Mutating a nanobody against carbonic anhydrase

The target was carbonic anhydrase, an enzyme that interconverts carbon dioxide and bicarbonate. The site was a largely helical surface mixing hydrophobic, polar and charged side chains.

Target sequence: MNLEDYAEGNQLFKSYFKKNKESLLKLVTSGQSPKALFIGCSDSRVIPDLMVQSDPGDLFVIRNVGNFVPPYKPDEDFHATASGIEYAVSILKVKEVIICGHTHCGACSSLYEEIDDPSLIHTKKWLELGKSAKTSAILSLGVNAPKEELLRLTEKLSIMKQIDNLLTYPIIKARFEAGTLSIHGWYYDIETGNIDYYNAETCEFLPLKDLVQTSDNL

Starting nanobody: EVQLVESGGGLVQPGGSLTLSCAASGFDVSDYVNAWYRQAPGKKRELVAGILTTRWKIYMDSVKGRFTISRDNAKNSVYLQMNSLRAEDTAVYYCATVGDDPDGPSLRLSYLWGQGTLVTVSS

Modelled complex:
């Protein structure tokens, strides 16, 4: 796409804006009140609002390489992901946090490659947040497992590790333990469009569609 | 100083229970995968249990349902609860912290080992 294509896309978007103007104006007068924080990958094939057919104002969205959550470190440095988490939870008072990983994650596959490029110093450091997921996948499946099985398991284990890191944030832990905040692990399949969610009772990822089948199947 | 120190081994009758403890110093256990390995005389050291988070644990088949791995981040410690012990569980048990090998092949793991604690299951 070139800049002219973006300009044309914006003109087409104005039809949507006009059609939805009443609800968009309500967001201006009342302010945003999203019910969920969505932490997803920056992968161009992952589009949070499109995947769940949400409207403007429904999701507070953070995206980064690998859908990672750094552990809580009050070190007074600049932290885009941490500040977004705190804003969504403490100021906007969302009731849900969704950490959404996906199949064929470039960050997770990069864990299996050596990064020597000096232009990638921050990327290399950032990818450390996924290394324990890679370690766990190798321990679980063994070094001789097919690469695809290692990658798919790494992606799922990363979601679980990022939830663990999220729970190091004091306000997250406090609200989770009080039952005023729910935390979800989602796994999006870019080949089918399906989302699986982590079920803590069964300790496995299950189809998200199962949550609606009793109400929507008729 | 970076180290792992195991405790809780000993002599127990078949069907008995033991709790192994592993205290870490010099690093935070929650930053790594933690594991228990065991080595019986004349055998290879083998993975018994591993923990990434409270929501993801692995166990070797012969100990599933009998052993439970856990981690207490506040105490910087890892535990192995062993129930329904059998004679074949007799081994030296090692606590390990498992990470990526920065200088090795992409699938190679690096290990920090404790000194081991002996578990003997005998009548």

All structures and binding changes were computed, and none was checked by experiment. Numbering runs sequentially along each chain. Every mutation was made in the nanobody, on the best design so far, called the baseline.

1. The first mutant combined Thr53Ala in CDR2 with Gly104Ser and Pro105Ala in CDR3. Thr53 had rested against target Lys161 and Asp164; the other two lacked stable contacts. The predicted call: better. Ala53 met target Met160, Ser104 made backbone hydrogen bonds to target Glu114 and Lys134, and nanobody Thr54 bonded to target Asp164. Either loop may have seated better. This became the baseline.

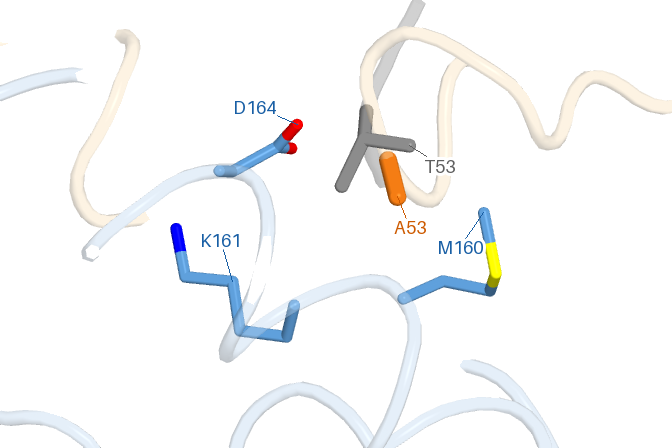
Thr53Ala, with the old side chain gray, the new one orange, and target Met160, Lys161 and Asp164 blue. Dashes in these pictures mark polar contacts in a single prediction; the text counts only contacts that most of the models share.

2. Next came Val33Thr, Gly99Thr and Ala105Met. Val33, in CDR1, had packed against target Ser132, Thr135 and Ser136, while the others only grazed the surface. Predicted binding trailed the baseline's by far. Thr33 hydrogen-bonded to all three of valine's partners, but nanobody Asp100 and Ser104 lost backbone bonds, which may have outweighed that gain.

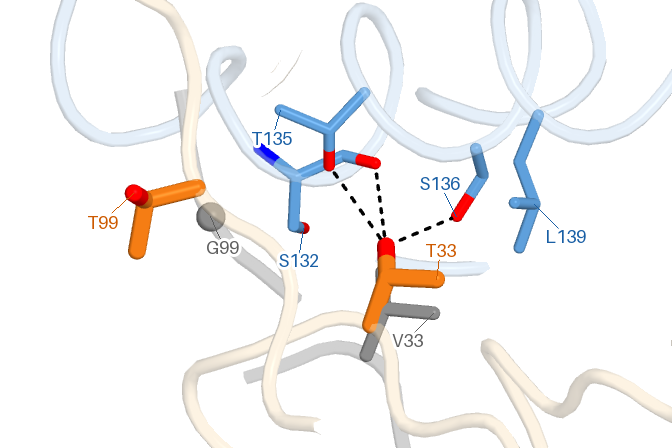
Val33Thr and Gly99Thr beside target Ser132, Thr135, Ser136 and Leu139.

3. Leu52Ile accompanied Asp100Trp and Ser106Gln. Leu52 had touched target Ser136 and Leu157, and Asp100 had formed a salt bridge with target Lys134, which Ser106 merely brushed. Placed in the baseline, these mutations shifted computed binding very unfavorably. Ile52 kept its partners, but Trp100 found none, suggesting that the bulky ring fitted poorly.

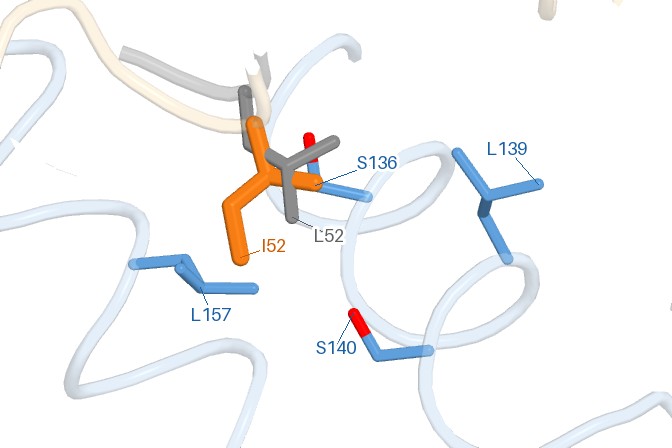
Leu52Ile among target Ser136, Leu139, Ser140 and Leu157.

4. Asp31Tyr, Val33Leu and Leu107Phe followed. Asp31 had skimmed target Lys161, Val33 had lain near target Ser136, and Leu107 had nestled against target Tyr112, Ile138 and Val143. With all three, affinity was expected to fall steeply. Tyr31 held no contact, Leu33 lost target Ser132, and Phe107 traded target Ile138 for Leu150. The larger side chains perhaps spoiled a close fit.

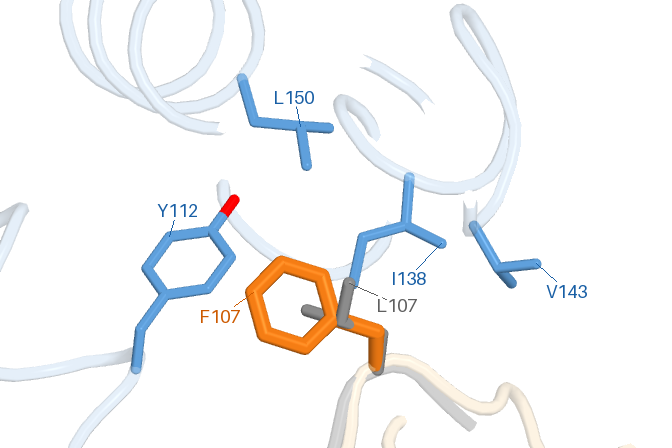
Leu107Phe with target Tyr112, Ile138, Val143 and Leu150.

5. Leu52Gln and Leu107Ile replaced the leucines lying against target Leu157 and Tyr112, respectively. Modelled in the complex, this mutant seemed a weaker binder. Gln52 hydrogen-bonded to target Ser132 and the Leu157 backbone, while Ile107 kept its partners and added target Leu150. Polar bonds may have been poor compensation for hydrophobic packing on target Leu157.

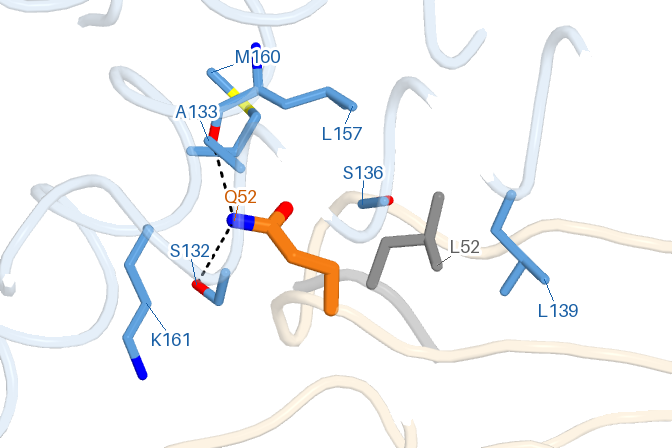
Leu52Gln near target Ser132, Ser136 and Leu157.

6. Val98His was paired with Asp103Tyr in CDR3. Val98 had touched target Thr135, and Asp103 had sat near the similarly charged target Glu114. The computed verdict: far worse. His98 added target Leu139, and Tyr103 engaged target Glu114, Ile115, Lys124 and Leu127. These gains left the result unexplained, although nanobody Asp100 and Ser104 each lost a backbone bond.

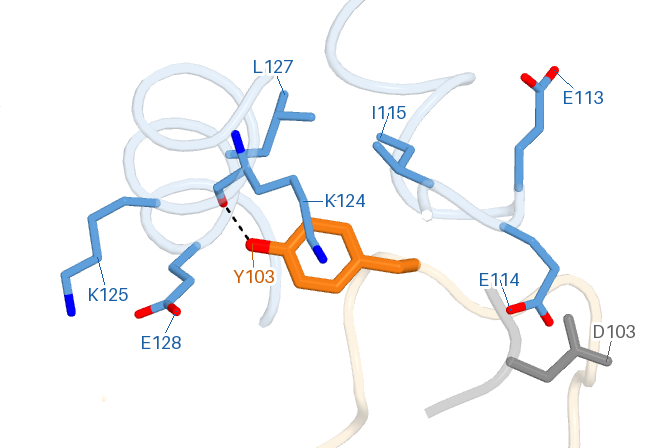
Asp103Tyr near target Glu114, Ile115, Lys124 and Leu127, with the old nanobody overlaid on the new pose.

7. This mutant carried Ala53Met, Ile58His and Asp103His. The old residues had adjoined target Met160, Leu139 and Glu114, respectively. Modelled binding fell far short of the baseline's. Met53 added target Lys161, His58 moved to target Ser140, and His103 removed the like-charge pairing. However, nanobody Thr54 and Trp56 lost contacts, so CDR2 may have been displaced.

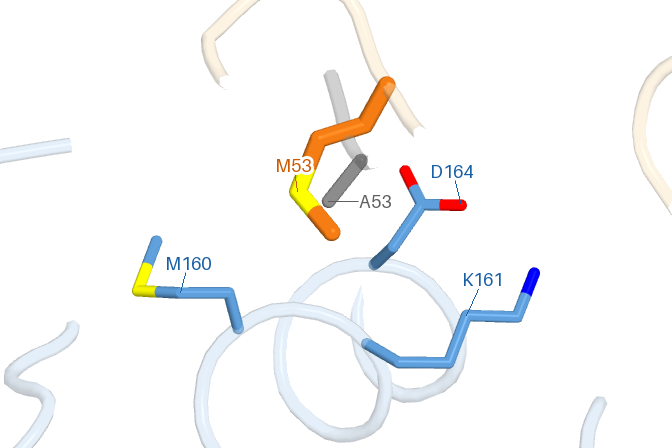
Ala53Met beside target Met160, Lys161 and Asp164.

8. Gly99Ser came with Asp100Val. Gly99 had scarcely reached target Thr135, while Asp100 had bonded to it through the backbone and paired with target Lys134. Introduced into the baseline, the two shifted predicted binding favorably. Val100 gave up the salt bridge but packed against both residues and kept the backbone bond. Nanobody Arg55 gained a salt bridge to target Asp164, and nanobody Asp101 and Pro102 also found contacts, possibly repaying the loss. This became the baseline.

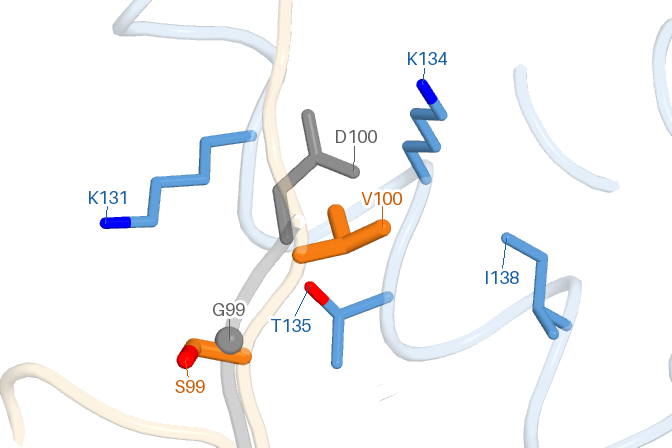
Asp100Val and Gly99Ser with target Lys131, Lys134, Thr135 and Ile138.

9. Val98Tyr, Asp101Gln and Leu109Met all altered CDR3. Val98 had touched target Thr135, Asp101 had bonded to target Lys134, and Leu109 had covered target Thr135, Ile138 and Leu139. A nanobody carrying these was expected to lose much affinity. It could not be placed reliably on the target, so no contacts were available to explain why.

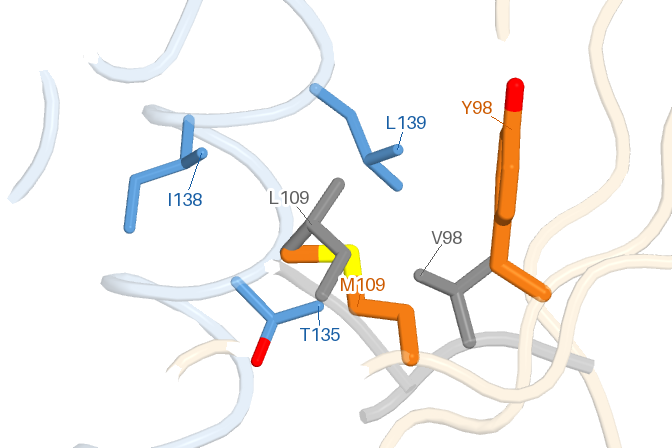
Leu109Met and Val98Tyr with target Thr135, Ile138 and Leu139.

10. Trp56Ser joined Ser99Leu and Asp103Asn. Trp56 had spanned target Leu153, Lys156, Leu157, Met160, Tyr198 and Phe205. Ser99 had made little contact, and Asp103 had by now formed a salt bridge with target Lys124. In the modelled complex, the mutant seemed about as good a binder as the baseline, which was retained. Ser56 kept only target Met160, and Asn103 leaned on target Lys124. New packing by nanobody Tyr32 and Leu52 may have offset the missing ring.

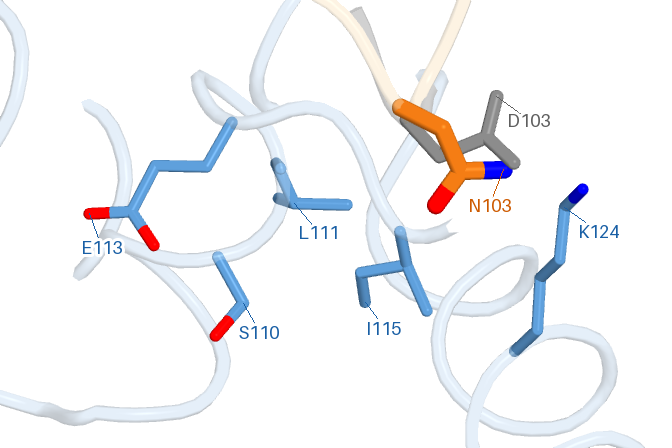
Asp103Asn near target Glu113, Ile115 and Lys124.

11. Arg55Gln, Leu107Ile and Tyr111Trp came next. Arg55 had paired with target Asp164, Leu107 had occupied its hydrophobic patch, and Tyr111 had grazed target Leu139. The predicted call: worse. Gln55 packed against target Met160 and Tyr198 without the salt bridge, Ile107 lost target Leu150, and Trp111 held no contact. Ile107 had now appeared in two weaker predictions, hinting that its branching suited the patch poorly.

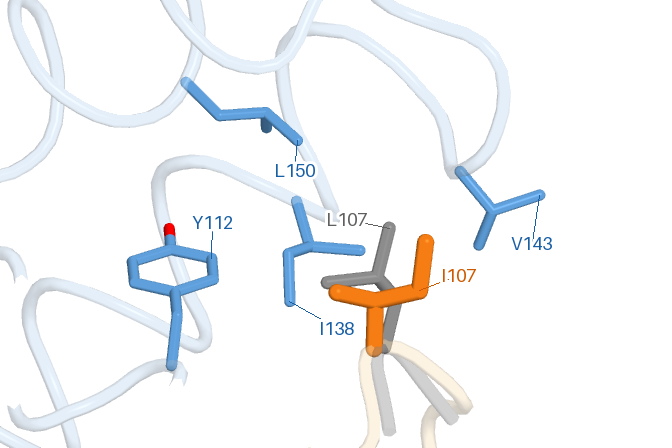
Leu107Ile among target Tyr112, Ile138, Val143 and Leu150.

12. Thr54Val was combined with Leu109Asp and Tyr111Phe. Thr54 had hydrogen-bonded to target Asp164, Leu109 had covered target Thr135, Ile138 and Leu139, and Tyr111 had been peripheral. Computed binding lagged far behind the baseline's. Val54 kept the backbone bond but lost the hydroxyl's, and neither Asp109 nor Phe111 held a contact. Placing a charge against a hydrophobic surface was probably costly.

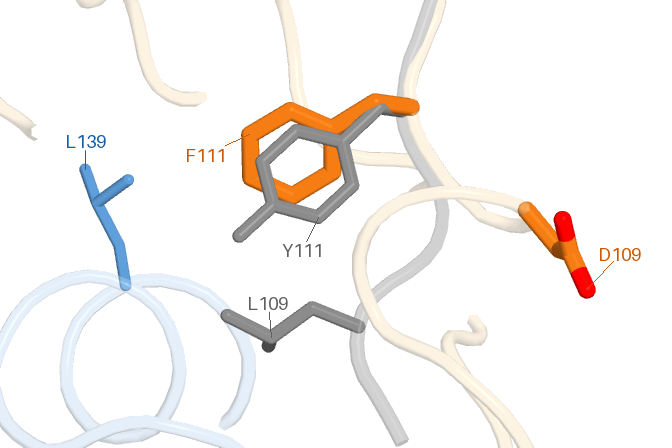
Leu109Asp and Tyr111Phe near target Leu139, with the old nanobody overlaid on the new pose.

13. Arg55Phe and Val100Ile replaced the arginine paired with target Asp164 and the valine against target Lys134 and Thr135. Placed in the baseline, they left predicted binding about where it was and were not kept. Phe55 reached target Ile163, Leu167 and Phe176, while Ile100 retained only target Lys134. Hydrophobic gains perhaps balanced polar losses.

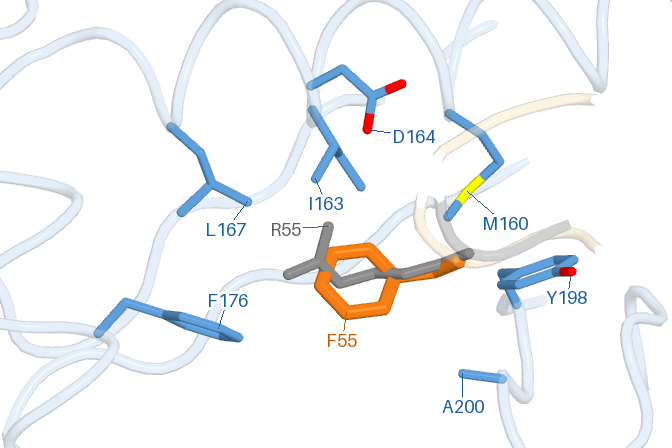
Arg55Phe with target Ile163, Asp164, Leu167, Phe176 and Tyr198.

14. Thr54Glu came with the reversion Val100Asp. Thr54 had bonded twice to target Asp164, and Val100 had rested on target Lys134 and Thr135. With both mutations, affinity was expected to rise. Glu54 kept only its backbone bond, Asp100 restored the salt bridge to target Lys134, and nanobody Ser104 regained its bond to target Glu114. These bonds may have helped, but the opposite swap at position 100 had also accompanied a predicted gain, so the partner mutations may have mattered. Both changes were kept.

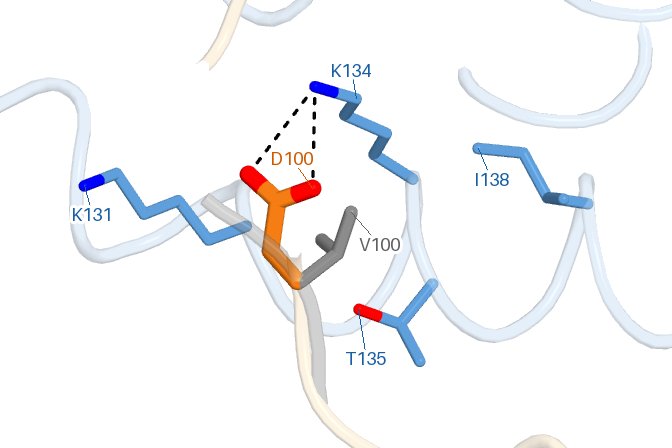
Val100Asp beside target Lys131, Lys134, Thr135 and Ile138.

Mutant 14 was the best design, predicted to bind far better than the start. It carried Thr53Ala, Thr54Glu, Gly99Ser, Gly104Ser and Pro105Ala.

Final nanobody: EVQLVESGGGLVQPGGSLTLSCAASGFDVSDYVNAWYRQAPGKKRELVAGILAERWKIYMDSVKGRFTISRDNAKNSVYLQMNSLRAEDTAVYYCATVSDDPDSASLRLSYLWGQGTLVTVSS

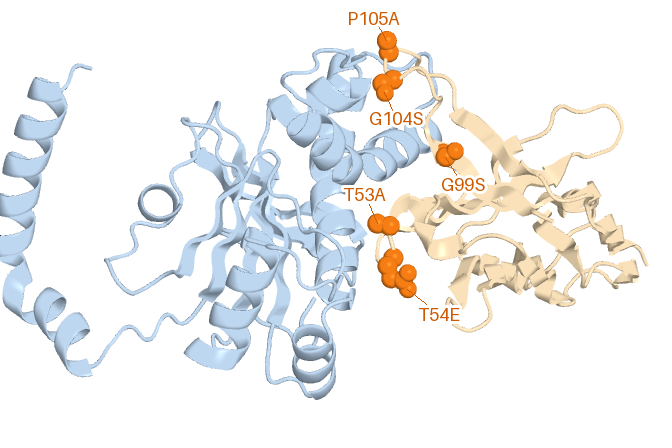
The final complex, with the target pale blue, the nanobody pale orange and side chains differing from the start as orange spheres.

No mutation was tested alone, so each preference remained an inference. The predictions favored aliphatic nanobody side chains on the target's helices: Val33 on target Thr135 and Ser136, Leu52 on target Leu157, and Leu107 and Leu109 around target Ile138. They also favored a small residue at nanobody position 53, aspartate or valine at 100, and backbone hydrogen bonds to target Thr135, Asp164 and Tyr198. Nanobody Trp56 covered a broad patch yet appeared replaceable, and position 55 accepted arginine or phenylalanine. The predictions discouraged polar or charged replacements for the leucines, extra bulk at nanobody positions 33, 53, 98 and 107, and tryptophan at 100.